# An antibody Fv on the strands and loops of a cytochrome c biogenesis protein

The binder covered a patch of β-strands and neighboring loops on a cytochrome c biogenesis protein from Flavobacteriaceae. This surface mixed nonpolar side chains with acidic ones and exposed backbone groups. The binder was an antibody Fv, the paired variable domains of a heavy chain (HC) and a light chain (LC).

Target sequence: MNKLSLIILIVIFISCKNESKNPESNEENVKSEILSSNSNKEKVKTNTSLKIVEPVKWTTKTNQISETDYELIIVANIEDDYHLYSQKVPENGPLPTVFIFEENDDYDLVGTTSEEEGRTTHDPTFDMEIKSFKNKAVFKQLVKMKKKNSKIMAEIEFMSCNDSQCLTGYSDIEFQI

Starting design: VH: QVQLQESGPGLVKPSETLSLTCTVSGFSVSPAGLHWVRQAPGKGLEWLGVIYSNGETNYNTPFTSRLTISVDTSKNQFSLKLSSVTAADTAVYYCARLTLRMDNHWGQGTLVTVSS VL: EIVLTQSPDFQSVTPKEKVTITCRASQSVNTDLHWYQQKPDQSPKLLIKHATELLSGIPSRFSGSGSGTDFTLTINSLEAEDAATYYCQQIFQLPWTFGQGTKLEIK

Predicted structure:
């Protein structure tokens, strides 16, 4: 049920051709396949190396609370064998998830970005107890709009691991109010 | 343009607290990771810690019991406090705004000498 | 923590020669490695990000390569202004760590 991938989009090319050749053509298609709110975030190596994987794909939506108050909803869709780390991590642990909103005069952030309860378990890679998410994680940010018909932009920095590897990444997201 | 500038006393006595402030201009202090890095005379660079936009911090292991990084958004500043200093804490201290993607902005650095 | 070991620690070089500085990580950092140049009494200046991406305004004689545990900074034709100390930094995992530095001097 879950999928993930923000920076790359591979897989569906499951043919046994191992072709990841210089796929000018393929890369263009793959970019357009990325997802609704991801802009031009991409980069990828060919699949000839260590299979480039985008373990987390980000999607967004909004929920209007009042005339000026909105809840920005940010959803991480996480590949089955990966997990995504919380915004709060232990010292010497993984990199946390960080939300970086562009400031402008059209809105104010209200408080910080919240996250779900997640699951705190022993992480064998870092040998410590760490809060993380599997399959899907929902983050929420309240905003007070000062202008209608505005765009809110943010960048996400994150780390996601499975039993074999840890990958850092970043993605752009946007909200149209 | 983003600019960072460290300030604080250049001399601190052993066992006291080293306190520095980084004044930021060209952006507000909250939207990215804000770091402290130091360099002892003639030595390499040592990362001390970070504070993120949500107020979460992460400190390098040797400093977890002595280091506090905090933000004052009203003054567009963030600070470092390092308690119980010794001569080994003599260094040039840099503040920096660093992100995984693009931001790599450093202050000019300030020398702090720990001496009786 | 991830230890970065640079080689050499020091090199005296003749202008126009090629210089190679290596950085070895104690575990894989993928391509999450930066190269800095630091001149006396200055803050570090980022030259190359993510192992290979040359920053705007940095001379094209600088290049970076590598992934995983082994990384190289190359200065293809050394100029006098390149005398400095060079550091690698990994940004794959906290704490972020730096190599011990490589000092280049002009003969």
């Amino acid at each position: 049920m879950n999928k993930l991938s923000l920076i790359i989009l591979i897989v569906i090319f499951i043919s046994c051709k191992n072709e990841s050749k210089n796929p000018e053509s393929n890369e263009e298609n793959v970019k357009s396949e990325i997802l609704s709110s991801n802009s031009n975030k991409e980069k990828v190596k060919t699949n000839t190396s260590l299979k480039i994987v985008e373990p987390v794909k980000w999607t967004t939506k909004t929920n209007q609370i009042s005339e000026t108050d909105y809840e920005l909803i940010i959803v991480a869709n996480i590949e089955d064998d990966y997990h995504l780390y919380s915004q709060k991590v232990p010292e010497n642990g993984p990199l946390p998830t960080v939300f970086i909103f562009e400031e402008n005069d059209d809105y104010d952030l209200v408080g910080t970005t919240s996250e779900e309860e997640g699951r705190t378990t022993h992480d064998p890679t870092f040998d410590m107890e760490i809060k993380s998410f599997k399959n899907k994680a929902v983050f929420k940010q309240l905003v007070k709009m000062k202008k209608k018909n505005s765009k809110i932009m943010a960048e996400i920095e994150f780390m996601s691991c499975n039993d074999s590897q840890c990958l850092t990444g970043y993605s752009d997201i946007e909200f149209q109010i | 343009q983003v600019q960072l500038q460290e300030s604080g006393p250049g001399l601190v006595k052993p066992s006291e607290t080293l306190s520095l402030t980084c004044t930021v201009s060209g952006f507000s202090v909250s939207p990215a990771g804000l770091h402290w890095v130091r360099q002892a005379p003639g030595k390499g660079l040592e990362w001390l810690g970070v504070i993120y936009s949500n107020g979460e911090t992460n400190y390098n292991t040797p400093f977890t019991s002595r280091l506090t990084i905090s933000v004052d958004t009203s003054k567009n500043q963030f600070s470092l406090k390092l308690s119980s200093v010794t001569a080994a804490d003599t260094a040039v201290y840099y503040c920096a705004r660093l992100t995984l993607r693009m931001d790599n902005h450093w202050g000019q650095g300030t020398l702090v000498t720990v001496s009786s | 923590e991830i230890v970065l070991t640079q080689s050499p620690d020091f090199q005296s070089v003749t202008p126009k020669e090629k210089v190679t500085i290596t950085c070895r990580a104690s575990q894989s950092v993928n391509t999450d490695l930066h190269w800095y140049q630091q001149k006396p009494d200055q803050s570090p200046k980022l030259l190359i990000k993510h192992a290979t991406e040359l920053l705007s305004g940095i001379p094209s004689r600088f290049s970076g390569s590598g992934s995983g545990t082994d990384f190289t900074l190359t200065i293809n034709s050394l100029e006098a202004e390149d005398a400095a100390t060079y550091y690698c930094q990994q940004i794959f995992q906290l704490p972020w760590t730096f190599g011990q530095g490589t000092k280049l001097e002009i003969k």

All structures and changes in binding described here were computed, and none was measured. Numbering runs sequentially along each chain, not by an antibody scheme. Binder residues carry HC or LC, and residues without a chain label belong to the target. Each trial was compared with the parent, the best design up to that point.

## The heavy-chain loops

The first trial, HC Arg101Ala, truncated a CDR-H3 arginine that formed salt bridges with Glu155 and Asp172 and lay against Tyr170. The variant was predicted to bind more weakly, so arginine stayed. Alanine still touched Tyr170, but the salt bridges were gone and the pose shifted. A long, positive side chain probably suited this acidic part of the strands.

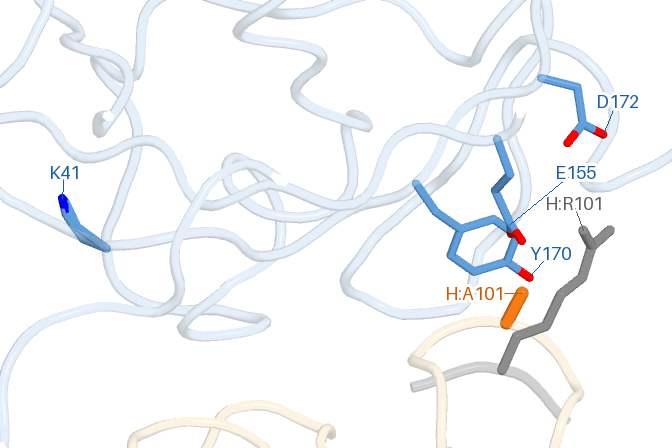
HC Arg101Ala, with the old side chain in gray, the new one in orange, and target residues including Glu155, Tyr170 and Asp172 in blue. In every panel, a dashed line is a polar contact in that particular model; a bond that most other predictions lack is treated as absent in the text.

In CDR-H2, HC Asn58Ile replaced an asparagine that rested against Glu91. The calculation disfavored the mutation, and it was dropped. Isoleucine still met Glu91, but the binder moved, losing the hydrogen bond from HC Ser53 to the Phe99 backbone and the salt bridge from HC Arg101 to Glu155. A branched, nonpolar group may have fitted poorly beside this polar loop.

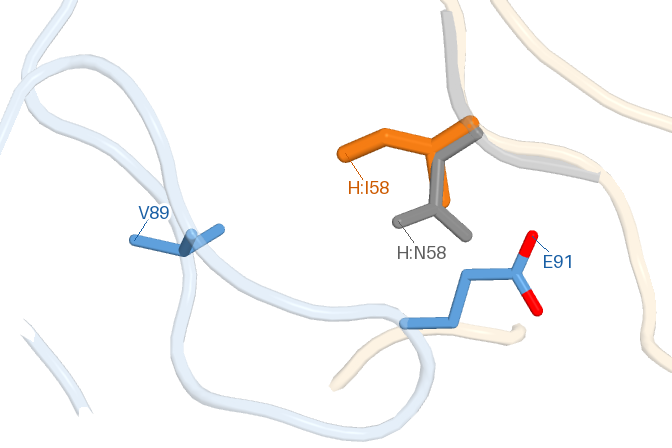
HC Asn58Ile near target Val89 and Glu91, with the old binder laid onto the new pose.

HC Ser28Gln lengthened a CDR-H1 residue that was hydrogen-bonded to Glu103. Predicted binding was about the same, and the parent was kept. Glutamine leaned on Glu103 without that bond. Elsewhere, HC Ser30 gained a hydrogen bond to the Phe101 backbone while HC Ser53 lost its bond to Phe99, so gains and losses may have offset each other.

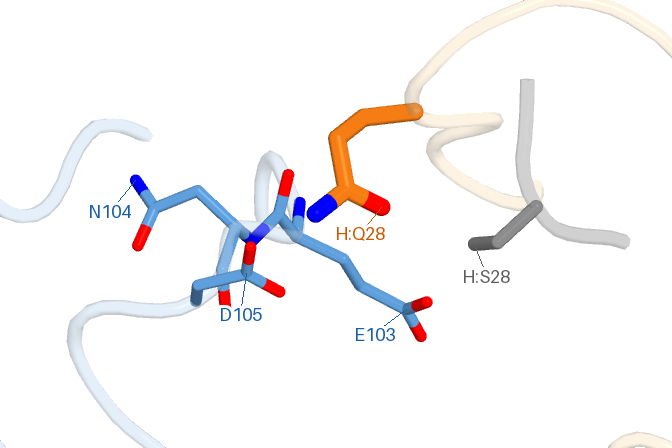
HC Ser28Gln near target Glu103, Asn104 and Asp105, with the old binder superimposed on the new pose.

HC Gly33Asn added a side chain in CDR-H1, where glycine had made no consistent contact with the target. This variant was predicted to bind more tightly and became the parent. Asparagine formed a hydrogen bond with Glu157, while HC Arg101 lost its close packing against Glu155. A modest side chain probably used space that glycine had left empty, although this trial could not separate that effect from the hydrogen bond.

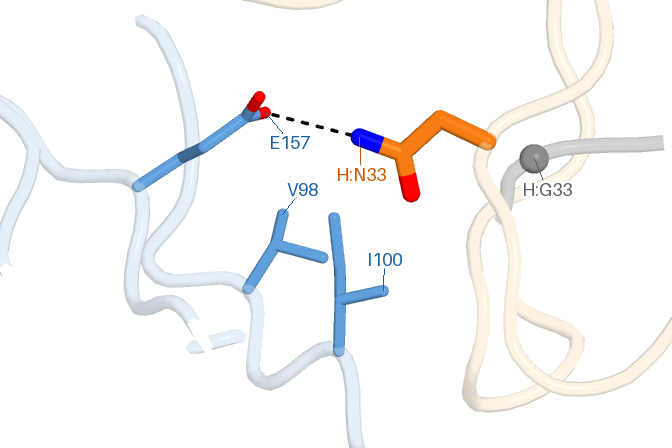
HC Gly33Asn with target Val98, Ile100 and Glu157.

HC Ser53Pro altered the CDR-H2 serine that was hydrogen-bonded to the Phe99 backbone. The calculation favored it, and the proline was carried forward alongside HC Asn33. The hydrogen bond gave way to a contact between the proline ring and Val98. Nonpolar packing may have been worth more here than the polar bond. Proline also restricts the backbone, which could have steadied the loop.

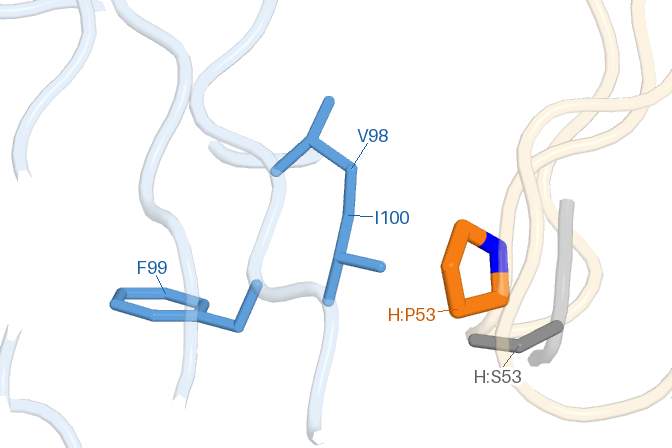
HC Ser53Pro with target Val98, Phe99 and Ile100.

Further along CDR-H2, HC Glu56Thr replaced a glutamate that, in this parent, lay against Lys88 and formed a salt bridge with it. The prediction hardly moved, and glutamate was retained. Threonine kept the contact without the charge pairing, while LC Asp32 settled against Thr168 and LC His50 against Tyr170. Either these contacts compensated or the salt bridge contributed little, as is common at protein surfaces.

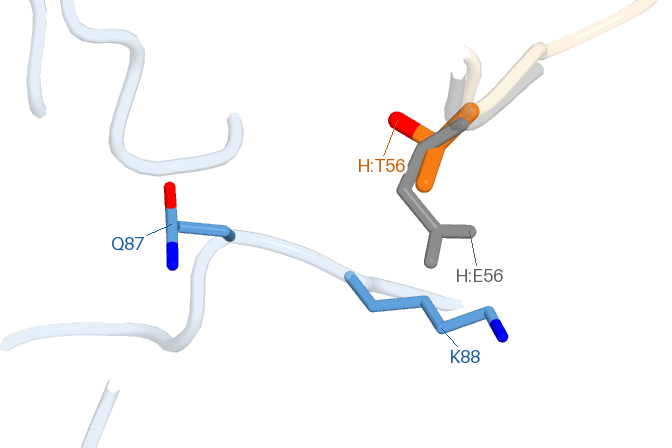
HC Glu56Thr with target Gln87 and Lys88.

## The light-chain loops and the contact with Glu103

LC Gln93Arg introduced a positive charge in CDR-L3, where glutamine had rested on Phe126. It was neither favored nor disfavored by the calculation, and the parent stood. Arginine preserved the Phe126 contact and added a hydrogen bond to the backbone of target Asn92, but HC Ser28 lost its bond to Glu103. Both side chains could lay methylene groups against the aromatic ring, which may have been what mattered.

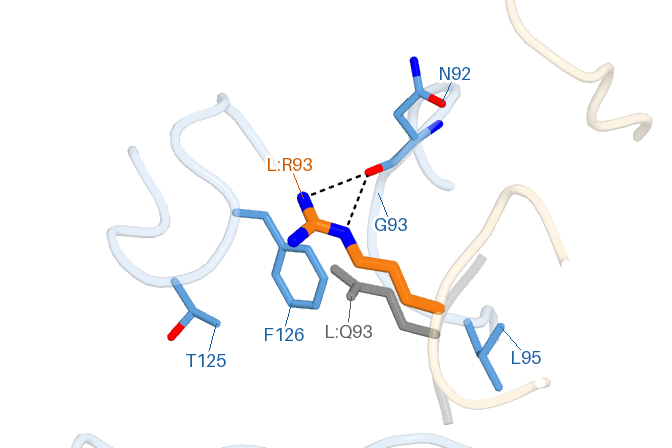
LC Gln93Arg with target residues including Asn92, Leu95 and Phe126.

In CDR-L1, LC Thr31Arg changed a threonine that had no persistent contact with the target. Predicted binding was essentially unchanged, and the mutation was not kept. Arginine found no lasting partner either, although LC His50 came against Tyr170 as the pose adjusted. The added charge apparently had nothing to pair with.

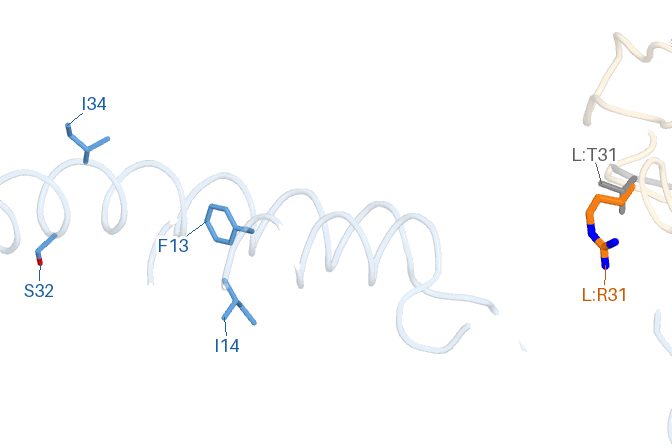
LC Thr31Arg with target Phe13, Ile14, Ser32 and Ile34.

LC Thr31Met put a flexible, nonpolar side chain in place of the same unengaged threonine. The variant was predicted to bind about as well as the parent, which remained in place. Methionine also made no stable contact, while the backbone of HC Ser28 gained a hydrogen bond to Glu103. Similar results with such different side chains suggested that LC position 31 lay outside the working interface.

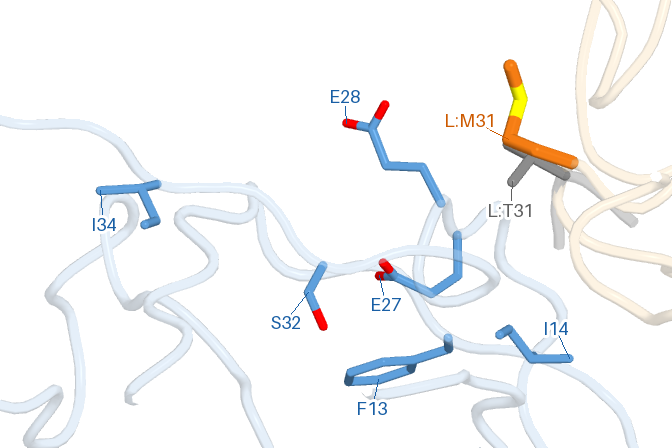
LC Thr31Met with target residues including Phe13, Ile14, Glu27 and Ile34.

HC Ser28Ala removed the hydroxyl from a serine that both touched Glu103 and was hydrogen-bonded to it. The calculation was indifferent, so serine stayed. Alanine remained against Glu103 without the bond. Together with the glutamine variant, this suggested that the bond was worth little, perhaps because water could satisfy the glutamate equally well.

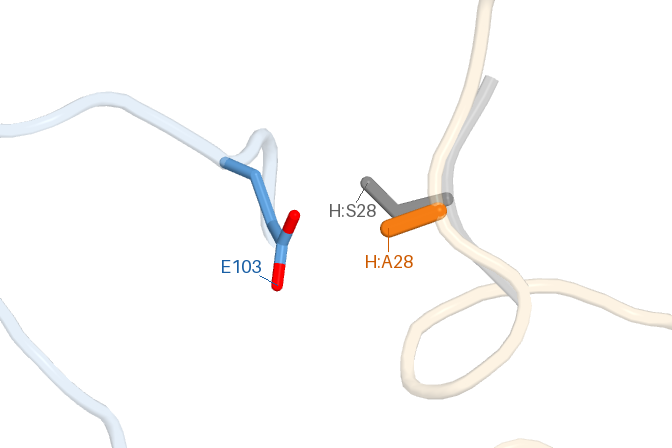
HC Ser28Ala with target Glu103.

Back in CDR-L3, LC Leu94Gln substituted a polar residue for a leucine that lay against target Leu95. No clear change in binding was predicted, and leucine was retained. Glutamine maintained the contact, while the framework residue HC Thr64 drew away from Glu91. A side chain of similar size seemed sufficient here, even with a polar tip.

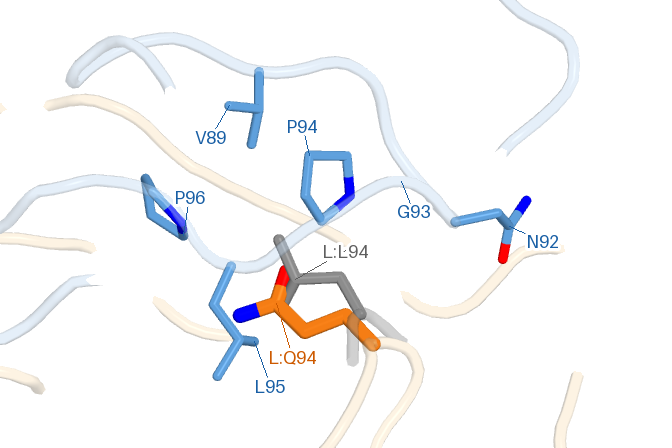
LC Leu94Gln with target residues including Asn92, Pro94, Leu95 and Pro96.

## CDR-H1 and CDR-L3 along the strands

HC Asn33Thr exchanged the asparagine that was hydrogen-bonded to Glu157 for a shorter, branched residue. The variant came out about level with the parent in predicted binding, and asparagine was kept. Threonine only grazed Val98 and Ile100 and made no bond to Glu157. That bond therefore appeared dispensable, and the earlier gain over glycine may have come from filling space or reducing backbone flexibility.

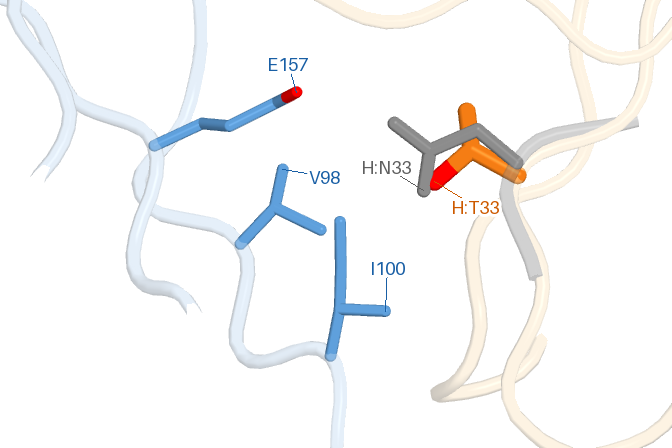
HC Asn33Thr with target Val98, Ile100 and Glu157.

LC Phe92Tyr added a hydroxyl to the CDR-L3 ring that sat against Met159 and Cys166. This left predicted binding much as it was, and the parent did not change. Tyrosine still touched Cys166 and formed a hydrogen bond with its backbone, but lost the Met159 contact. HC Asn58 also gained a bond to the Pro90 backbone. The polar gains may have roughly balanced the lost nonpolar packing.

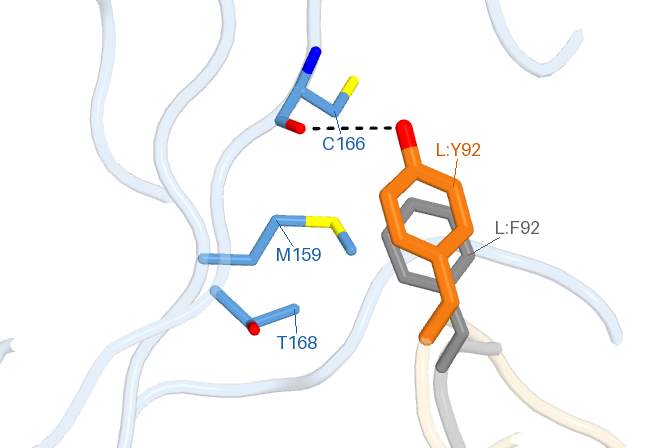
LC Phe92Tyr with target Met159, Cys166 and Thr168.

HC Asn33Phe placed an aromatic ring where asparagine had bonded to Glu157. The variant was predicted to bind much more weakly and was discarded. Phenylalanine pressed against Val98, Ile100 and Glu157, the hydrogen bond disappeared, and HC Asn54 lost contact with Thr112 as the binder shifted. Threonine had given up the same bond without penalty, so bulk was the likelier cause. The ring may have wedged the surfaces apart or shielded the charge of Glu157 from water.

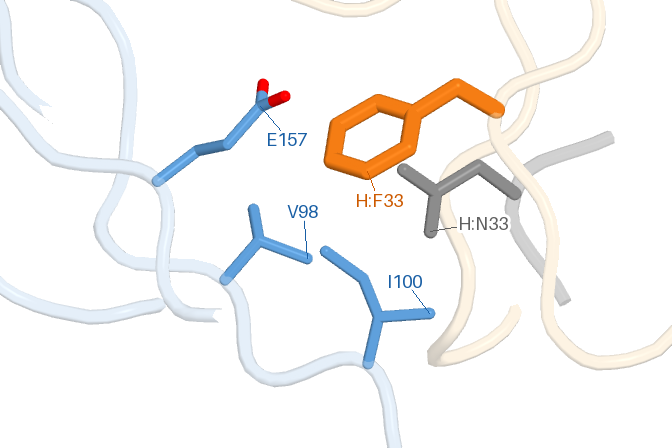
HC Asn33Phe with target Val98, Ile100 and Glu157.

HC Pro31Arg replaced a CDR-H1 proline that only brushed Ile100 and Phe101. The mutation was favored by the calculation and was adopted. Arginine formed hydrogen bonds with the backbones of Phe101 and Glu102 and with Tyr107, and it lay along Glu103 and Leu109. HC Ser28 lost its bond to Glu103. The long side chain probably carried hydrogen-bond donors to groups that proline could not reach, in an acidic neighborhood suited to a positive charge.

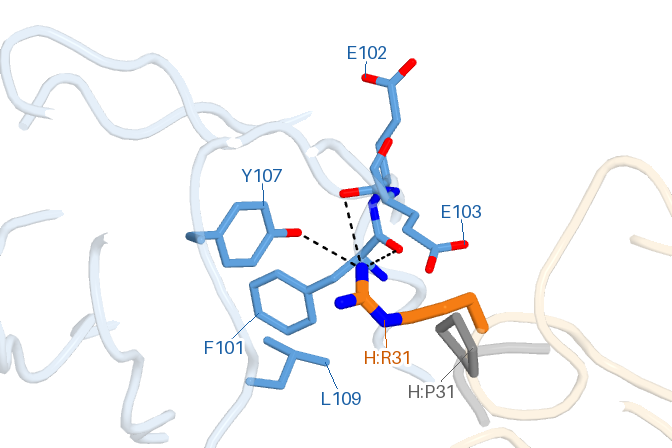
HC Pro31Arg with target Phe101, Glu102, Glu103, Tyr107 and Leu109.

## The interface as a whole

The best design of the series was HC Pro31Arg + HC Gly33Asn + HC Ser53Pro, with the light chain unchanged. It was predicted to bind much more tightly than the starting design, and its interface was modelled with confidence.

Final design: VH: QVQLQESGPGLVKPSETLSLTCTVSGFSVSRANLHWVRQAPGKGLEWLGVIYPNGETNYNTPFTSRLTISVDTSKNQFSLKLSSVTAADTAVYYCARLTLRMDNHWGQGTLVTVSS VL: EIVLTQSPDFQSVTPKEKVTITCRASQSVNTDLHWYQQKPDQSPKLLIKHATELLSGIPSRFSGSGSGTDFTLTINSLEAEDAATYYCQQIFQLPWTFGQGTKLEIK

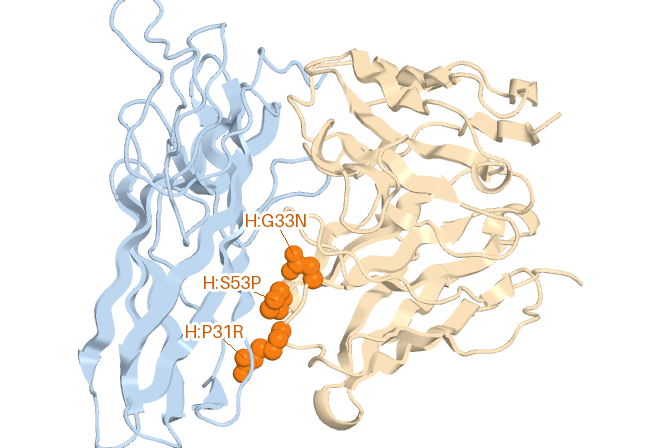
The final complex, with the target in pale blue, the binder in pale orange, and the side chains that differ from the start as orange spheres.

The predictions favored long, positive side chains at the acidic parts of this surface: HC Arg101 facing Glu155 and Asp172, and HC Arg31 reaching the backbone around Glu102. Near Val98 they favored compact residues, with proline at HC 53 and a modest polar side chain, asparagine or threonine, at HC 33.

The modelled interface also rested on HC Tyr52 against Pro96 and Val98, HC Leu100 against Leu95 and Glu157, and hydrogen bonds from LC Asn30 and LC Asp32 to the Cys166 backbone and Thr168, respectively. No trial tested these positions. Either phenylalanine or tyrosine served at LC 92, while HC 28, HC 56, LC 31, LC 93 and LC 94 accepted the substitutions tried without predicted benefit.

The changes to avoid, according to the predictions, were truncating HC Arg101, replacing the polar HC Asn58 with isoleucine and, above all, placing a bulky ring at HC 33.